The target is Cryptochrome DASH from Gammaproteobacteria, a member of the photolyase and cryptochrome family; the sequence shown may be a single domain. The site is a mostly helical surface where aromatic and aliphatic side chains lie among charged groups and exposed backbone.

Target sequence: MEFNTACLGLGAVDADSDPSQRLIGGEAAARAHAESYFSGELPLTYKLVRNELDGWDNSSKFSAWLNSGCFSVRRLVDLLNEFELRCERNESTYWLYIELLWREYFQWLALKIGKKLFLKNGNAAFQISGRFDAGAFSAWCRGETEYPLVNACMKQLSATGYLSNRGRQIAASCLINELEGDWRYGAAWFESQLIDYDVAANWGNWQYLAGVGADPRGGRHFNLAKQTEIYDADGRYRSRWLD

Starting minibinder, 77 residues: QKEPRFKVKIVRIPANQFEEELEFIAQNLEALDKMSDDQAREVFREMQYARSRALSDDDDDDDDDYIKFLEITPVEN

Modelled complex:
Amino acid sequence: MEFNTACLGLGAVDADSDPSQRLIGGEAAARAHAESYFSGELPLTYKLVRNELDGWDNSSKFSAWLNSGCFSVRRLVDLLNEFELRCERNESTYWLYIELLWREYFQWLALKIGKKLFLKNGNAAFQISGRFDAGAFSAWCRGETEYPLVNACMKQLSATGYLSNRGRQIAASCLINELEGDWRYGAAWFESQLIDYDVAANWGNWQYLAGVGADPRGGRHFNLAKQTEIYDADGRYRSRWLD
Amino acid sequence: QKEPRFKVKIVRIPANQFEEELEFIAQNLEALDKMSDDQAREVFREMQYARSRALSDDDDDDDDDYIKFLEITPVEN
Repeated sequence: MEFNTACLGLGAVDADSDPSQRLIGGEAAARAHAESYFSGELPLTYKLVRNELDGWDNSSKFSAWLNSGCFSVRRLVDLLNEFELRCERNESTYWLYIELLWREYFQWLALKIGKKLFLKNGNAAFQISGRFDAGAFSAWCRGETEYPLVNACMKQLSATGYLSNRGRQIAASCLINELEGDWRYGAAWFESQLIDYDVAANWGNWQYLAGVGADPRGGRHFNLAKQTEIYDADGRYRSRWLD
Repeated sequence: QKEPRFKVKIVRIPANQFEEELEFIAQNLEALDKMSDDQAREVFREMQYARSRALSDDDDDDDDDYIKFLEITPVEN
């Protein structure tokens, strides 16, 4: 079973060089956002756009309010059910529901496994070899590695606080596998940068990519050249962030 | 056999102060390595609470020169 995306991410705007774009906190803002999102057709296309590296409207943007407790997962499921009855149920509305279930799963898992959530070896019986190298880690954080797609991801993250679920996986795989780093430094860096940070989902997903998650399967090593061919074939994403 | 408690708070670190950010990360990881299961569960809840509070703060961070970071420290007697 794959834990590629565990939360509904916050999107960066197309004018993500515009620092004024941000989410407004509070229960009233969460309700207004929910009404707006479910009043249109965005829930019907979520699956089609969820893995694109760019695009503000590609994200449902609920994770910040869910994380703050201003908006309950149960209430969001009710709104999704109401939308499906009023409009339509399709693969996209189903994926929104599945991602909410994954978010709840990670919360439960974090409490169940206790300190293993934070240990370098996590839930694994084997010693993993990642080590801290300040130069390599600094390069990764600043988007100054040998891997242009990763660099674009990390620069977008630093400039906007947003990174798509696909971009998070690409960047994390690079730190763990190409740079042979300690995954926990990456998890901590994401904590400092992401506007939609969720403790359980962040550490759980990093554990999965590092091969130390609660599921005994091995880690995931992304082929960075293939990811570039699939998600940035025309180079537009890299061109946008690498200047 | 005394089991220290940990507190979690938000700190602001100037952007591009990588060595300071690294020290906070290293300090946090060292603290996490030393926790029992119950301490880790409590710190996990404290991290969620600290992050939730930061997101609902009406004081808009218009200043791009600062990063909000979680700091985990033992509580003194």

Every structure and outcome here is a prediction from modeled complexes, not a measurement. Mutations always name binder residues, and each round is compared with the parent sequence, the best design so far.

Round 1. Binder L22, in the first helix, rests against target F132, F137 and Y185. Is L22F likely to hurt the interaction?

Result: No, it should help, and L22F is kept. The ring retains target F132 and F137, trading Y185 for S138 and C141. A larger, flat side chain probably fills this aromatic patch better, although neighboring binder residues give up some contacts.

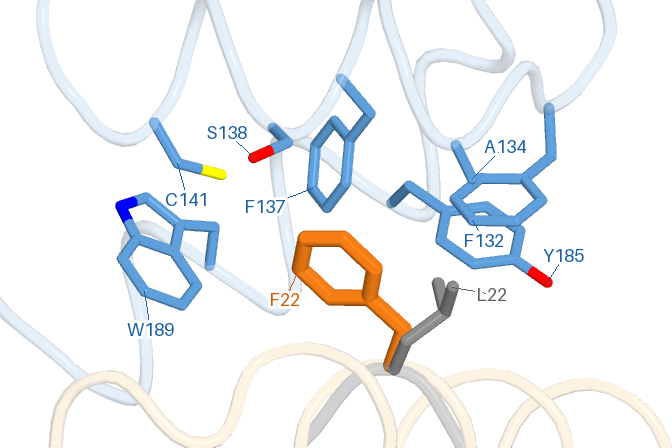
L22F near target F132, F137, S138 and C141, with the old side chain gray, the new one orange and target residues blue. These views use one predicted model apiece and draw its polar contacts as dashes; some don't hold up in repeat predictions, and the text doesn't count them.

Round 2. Binder A15, in a loop, has no lasting contact, while E21 in the first helix lies against target W189. Do A15K and E21I together weaken the interaction?

Result: No, the modeled interaction tightens, and both are kept. K15 finds no steady partner and I21 only grazes target W189, so the contacts neither explain the gain nor show which mutation supplies it.

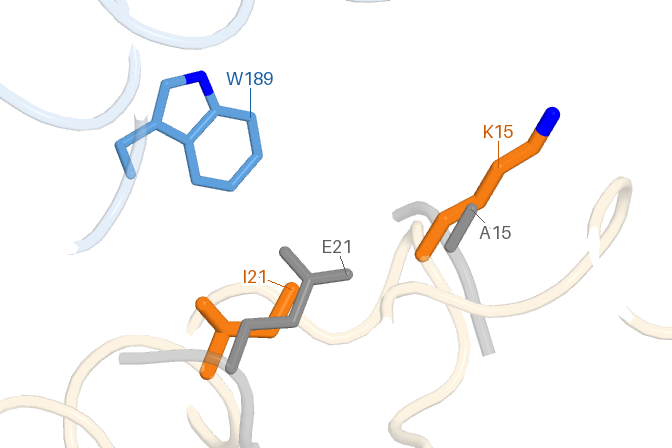
E21I and A15K with target W189.

Round 3. Binder L32, in the first helix, meets target F118 and W203. Does L32F bring stronger binding than the parent sequence?

Result: No, predicted binding is about level, so L32 stays. Phenylalanine touches the same two rings, suggesting that leucine already covers them adequately.

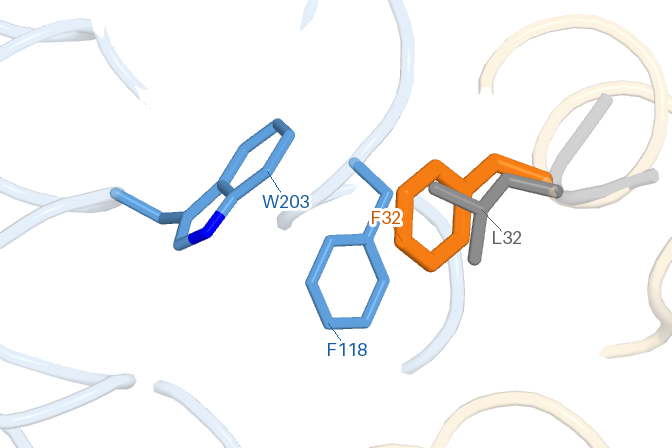
L32F beside target F118 and W203.

Round 4. Binder M47, in the second helix, touches target F118 and V199, and F69, in the second strand, touches target S192. What's the verdict on M47L with F69L?

Result: Unfavorable, with weaker predicted binding; neither is kept. L47 holds the same partners, but L69 hardly reaches target S192, and binder I67 loses its contacts. Looser strand packing may be responsible, though the mutations are not tested separately.

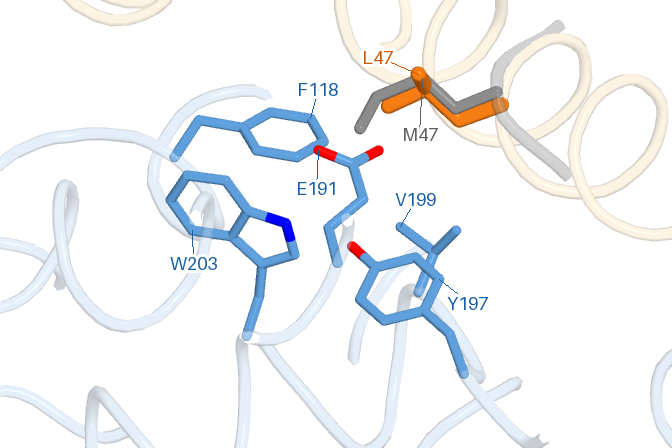
M47L near target F118 and V199.

Round 5. Binder M35, in a loop, only brushes target K115, as L55 in the second helix does target I195. Are M35Y and L55K likely to hurt the interaction?

Result: Yes, they likely hurt it badly, and both are dropped. Y35 still skims target K115, and K55 skims S68 and C70. Elsewhere, binder F18 loses target W189 and binder F44 loses target F118. The light contacts at the mutated positions do not explain so large a decline.

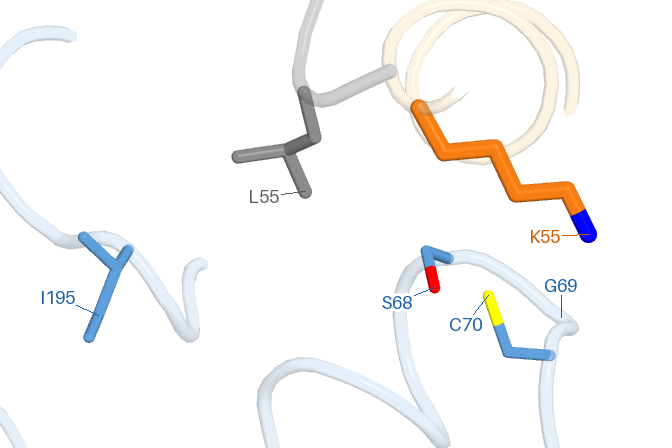
L55K near target S68, C70 and I195.

Round 6. In the first helix, binder F22 sits against target F132, F137 and S138, and A26 just reaches target Y185. Do F22Y and A26L weaken the interaction?

Result: Yes, the predicted interaction is far weaker, and the pair is discarded. The binder cannot be placed reliably. A buried hydroxyl or a bulkier residue at 26 could crowd this face, but that is conjecture.

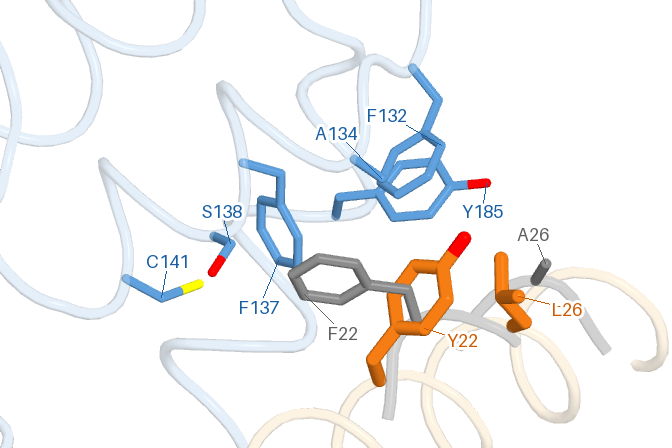
F22Y and A26L near target F132, F137, S138 and Y185.

Round 7. Binder I67, in the second strand, leans on target W189 and S192. Does I67A bring stronger binding than the parent sequence?

Result: Yes, stronger binding is predicted, and I67A is kept. Alanine only grazes target W189, S192 and Q193, but binder K15 now hydrogen-bonds to target Q193 and the S158 backbone, and binder F18 gains target C141. Removing bulk may let these neighbors settle closer.

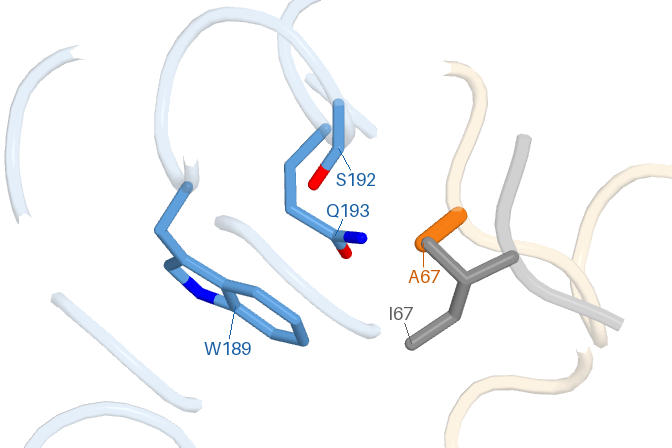
I67A beside target W189, S192 and Q193.

Round 8. Binder L70, in the second strand, lies against target E191 and hydrogen-bonds to it through its own backbone. What's the verdict on L70P?

Result: Unfavorable, with much weaker predicted binding, so L70 stays. Proline still touches target E191, but the hydrogen bond disappears and contacts shift elsewhere. Proline has no backbone NH to donate and fits strands poorly, which probably explains the loss.

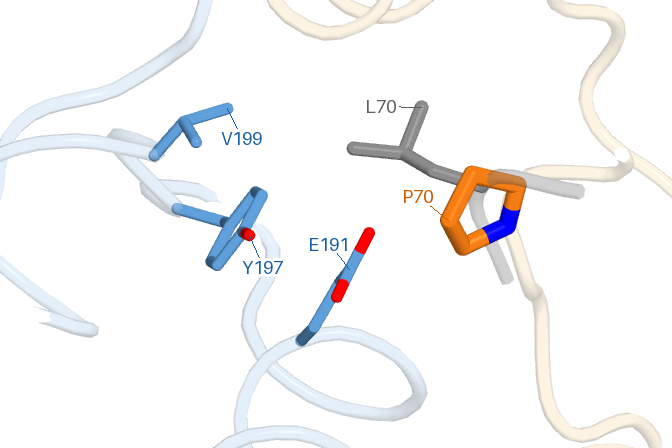
L70P near target E191, Y197 and V199.

Round 9. Binder D37, in the second helix, touches target K115 and hydrogen-bonds to its backbone. Is D37N likely to hurt the interaction?

Result: No, it probably stays the same, and D37 remains. Asparagine preserves both contacts, suggesting that a short hydrogen-bonding group matters more here than negative charge.

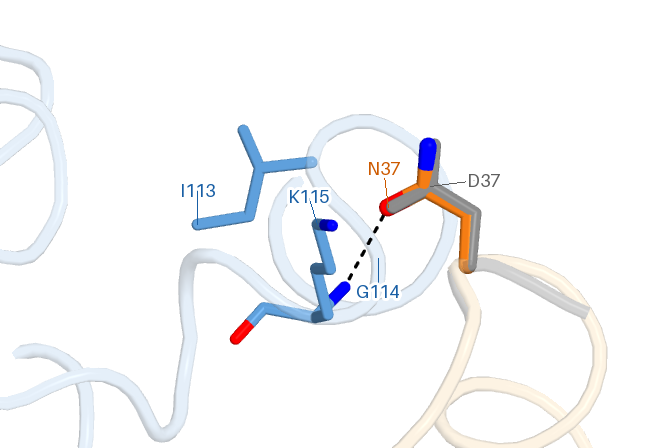
D37N beside target G114 and K115.

Round 10. In the second helix, binder A40 nestles against target K115 and F118. Binder R41 hydrogen-bonds to the backbone of target L111 and K112 and touches L111 and G114. Do A40K and R41Y weaken the interaction?

Result: Yes, severely in the prediction, and neither is kept. No dependable binding arrangement emerges. Lysine may be too large for alanine's space, and tyrosine is unlikely to reproduce arginine's hydrogen bonds; either could be responsible.

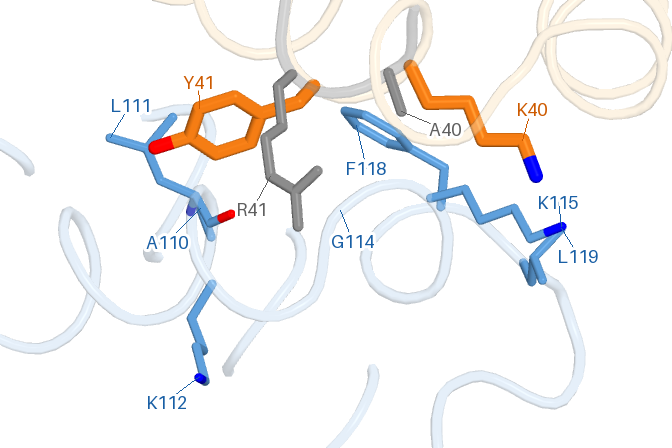
R41Y and A40K overlaid on the parent's pose, near target L111, K112, K115 and F118.

Round 11. Binder D37 rests on target K115 and bonds to its backbone. Does D37K bring stronger binding than the parent sequence?

Result: No, predicted binding falls sharply, so D37 stays. The model finds no convincing placement for the binder. Unlike aspartate or asparagine, a lysine side chain cannot accept a hydrogen bond, and it would put positive charge beside target K115, both plausible penalties.

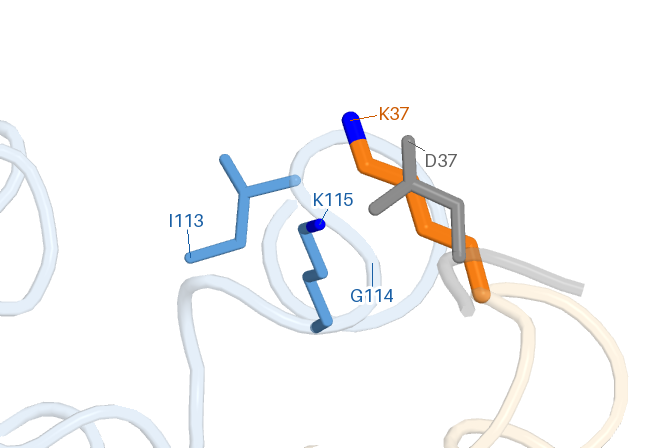
D37K overlaid on the parent's pose, beside target G114 and K115.

Round 12. Binder R51, in the second helix, hydrogen-bonds to the backbone of target L194 and lies against Y197. What's the verdict on R51S?

Result: Indifferent, with no real predicted change; R51 is retained. Serine keeps target Y197 but loses the hydrogen bond, which apparently adds little or is offset by small shifts in the first helix.

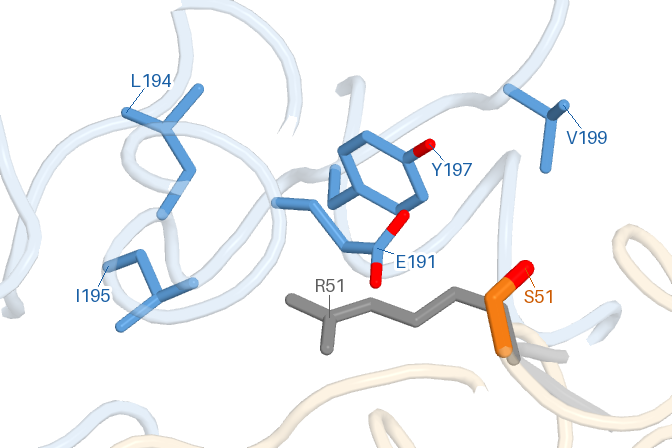
R51S near target L194 and Y197.

Round 13. Binder L55, in the second helix, now rests on target N67 and S68. Is L55D likely to hurt the interaction?

Result: No, it probably stays the same, and L55 remains. Aspartate merely brushes target I195, while binder R51 gains a hydrogen bond to the backbone of target E191. Leucine's packing here seems dispensable.

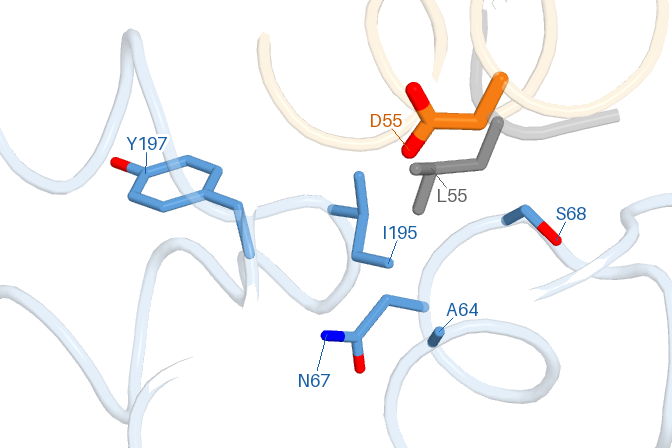
L55D near target N67, S68 and I195.

Round 14. Binder L55 again starts against target N67 and S68. Does L55Y weaken the interaction?

Result: No, the modeled interaction is essentially unaffected, and the parent sequence stands. Tyrosine reaches target A64, S68 and I195 without benefit. This tolerance hints that round 5's loss comes from M35Y or from lysine specifically.

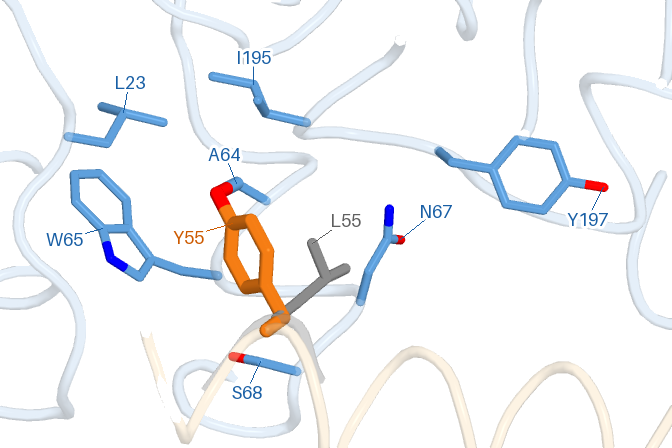
L55Y near target A64, S68 and I195.

Round 15. Binder I25, in the first helix, contacts target Y185 and A188, while F69 in the strand covers target A188 and S192. Do I25L and F69L bring stronger binding than the parent sequence?

Result: No, binding is predicted to weaken greatly, and both are dropped. L25 adds target F137, but L69 loses A188, and binder K15 loses its bond to target Q193. F69L appears in two weakened pairs, which casts suspicion on it without isolating it.

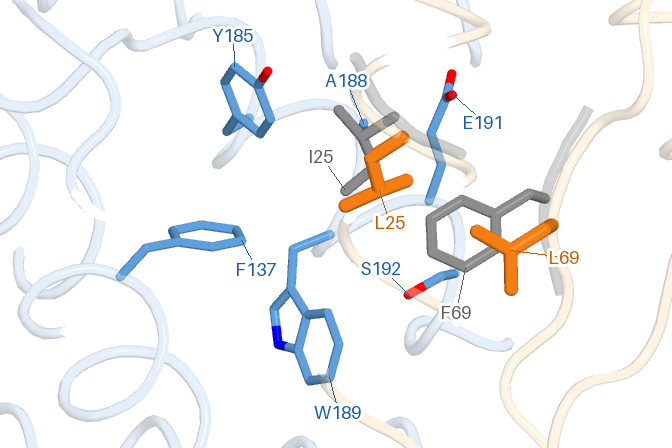
I25L and F69L near target F137, Y185, A188 and S192.

Round 16. Binder K15 hydrogen-bonds from its loop to target S158 and Q193. Binder F44, in the second helix, sits among target A110, L111, L117, V199 and A200. What's the verdict on K15I with F44I?

Result: Unfavorable, with far weaker predicted binding; neither is kept. I15 touches target W189 but forms no hydrogen bonds. I44 keeps target A110 and L117 and gains F118, yet loses L111, V199 and A200. Lost polar links and an underfilled pocket could both contribute.

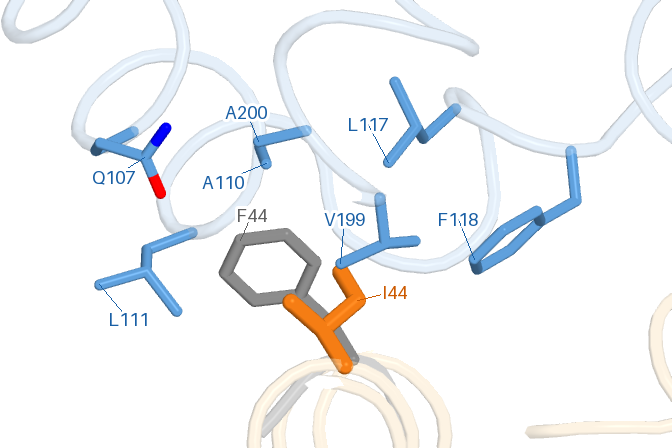
F44I among target A110, L111, L117, F118, V199 and A200.

The best design carries A15K, E21I, L22F and I67A. Its predicted binding is far better than the starting design's, and its interface is modeled with confidence.

Final sequence: QKEPRFKVKIVRIPKNQFEEIFEFIAQNLEALDKMSDDQAREVFREMQYARSRALSDDDDDDDDDYAKFLEITPVEN

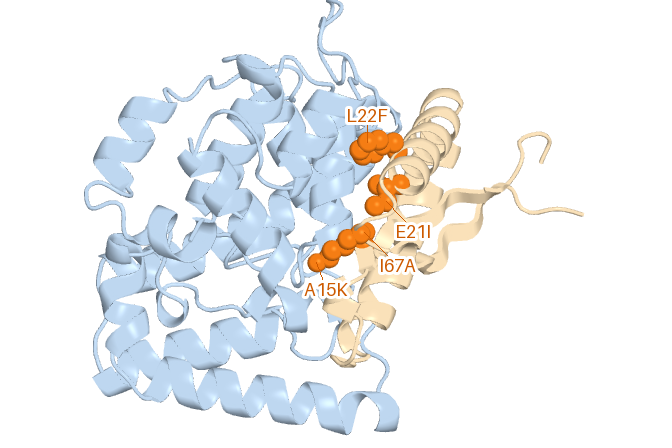
The final complex, with the target pale blue, the binder pale orange and side chains that differ from the start as orange spheres.

What does this target want from a binder? The predictions favor two hydrophobic helical faces supported by a strand. In the first helix, binder F22 suits the patch around target F132 and F137, flanked by binder F18, I21, I25 and L29, while position 32 accepts leucine or phenylalanine. In the second, binder F44 fills the pocket between target L111 and V199, with a small A40 nearby, though the evidence for both comes from paired mutations.

Around this core, the models favor aspartate or asparagine at binder position 37, alanine over isoleucine at 67, and a backbone NH at 70 for target E191. Binder K15, R41 and F69 look worth preserving, again on paired evidence. The salt bridge from binder D33 to target R184 and the hydrogen bond from binder Q48 to target Q107 appear in both the starting and final designs but are untested. Binder position 51 tolerates serine, and 55 tolerates aspartate or tyrosine. The clearest things to avoid are lysine at 37 and proline at 70, and the predictions also discourage enlarging 22 and 26 together or combining M35Y with L55K.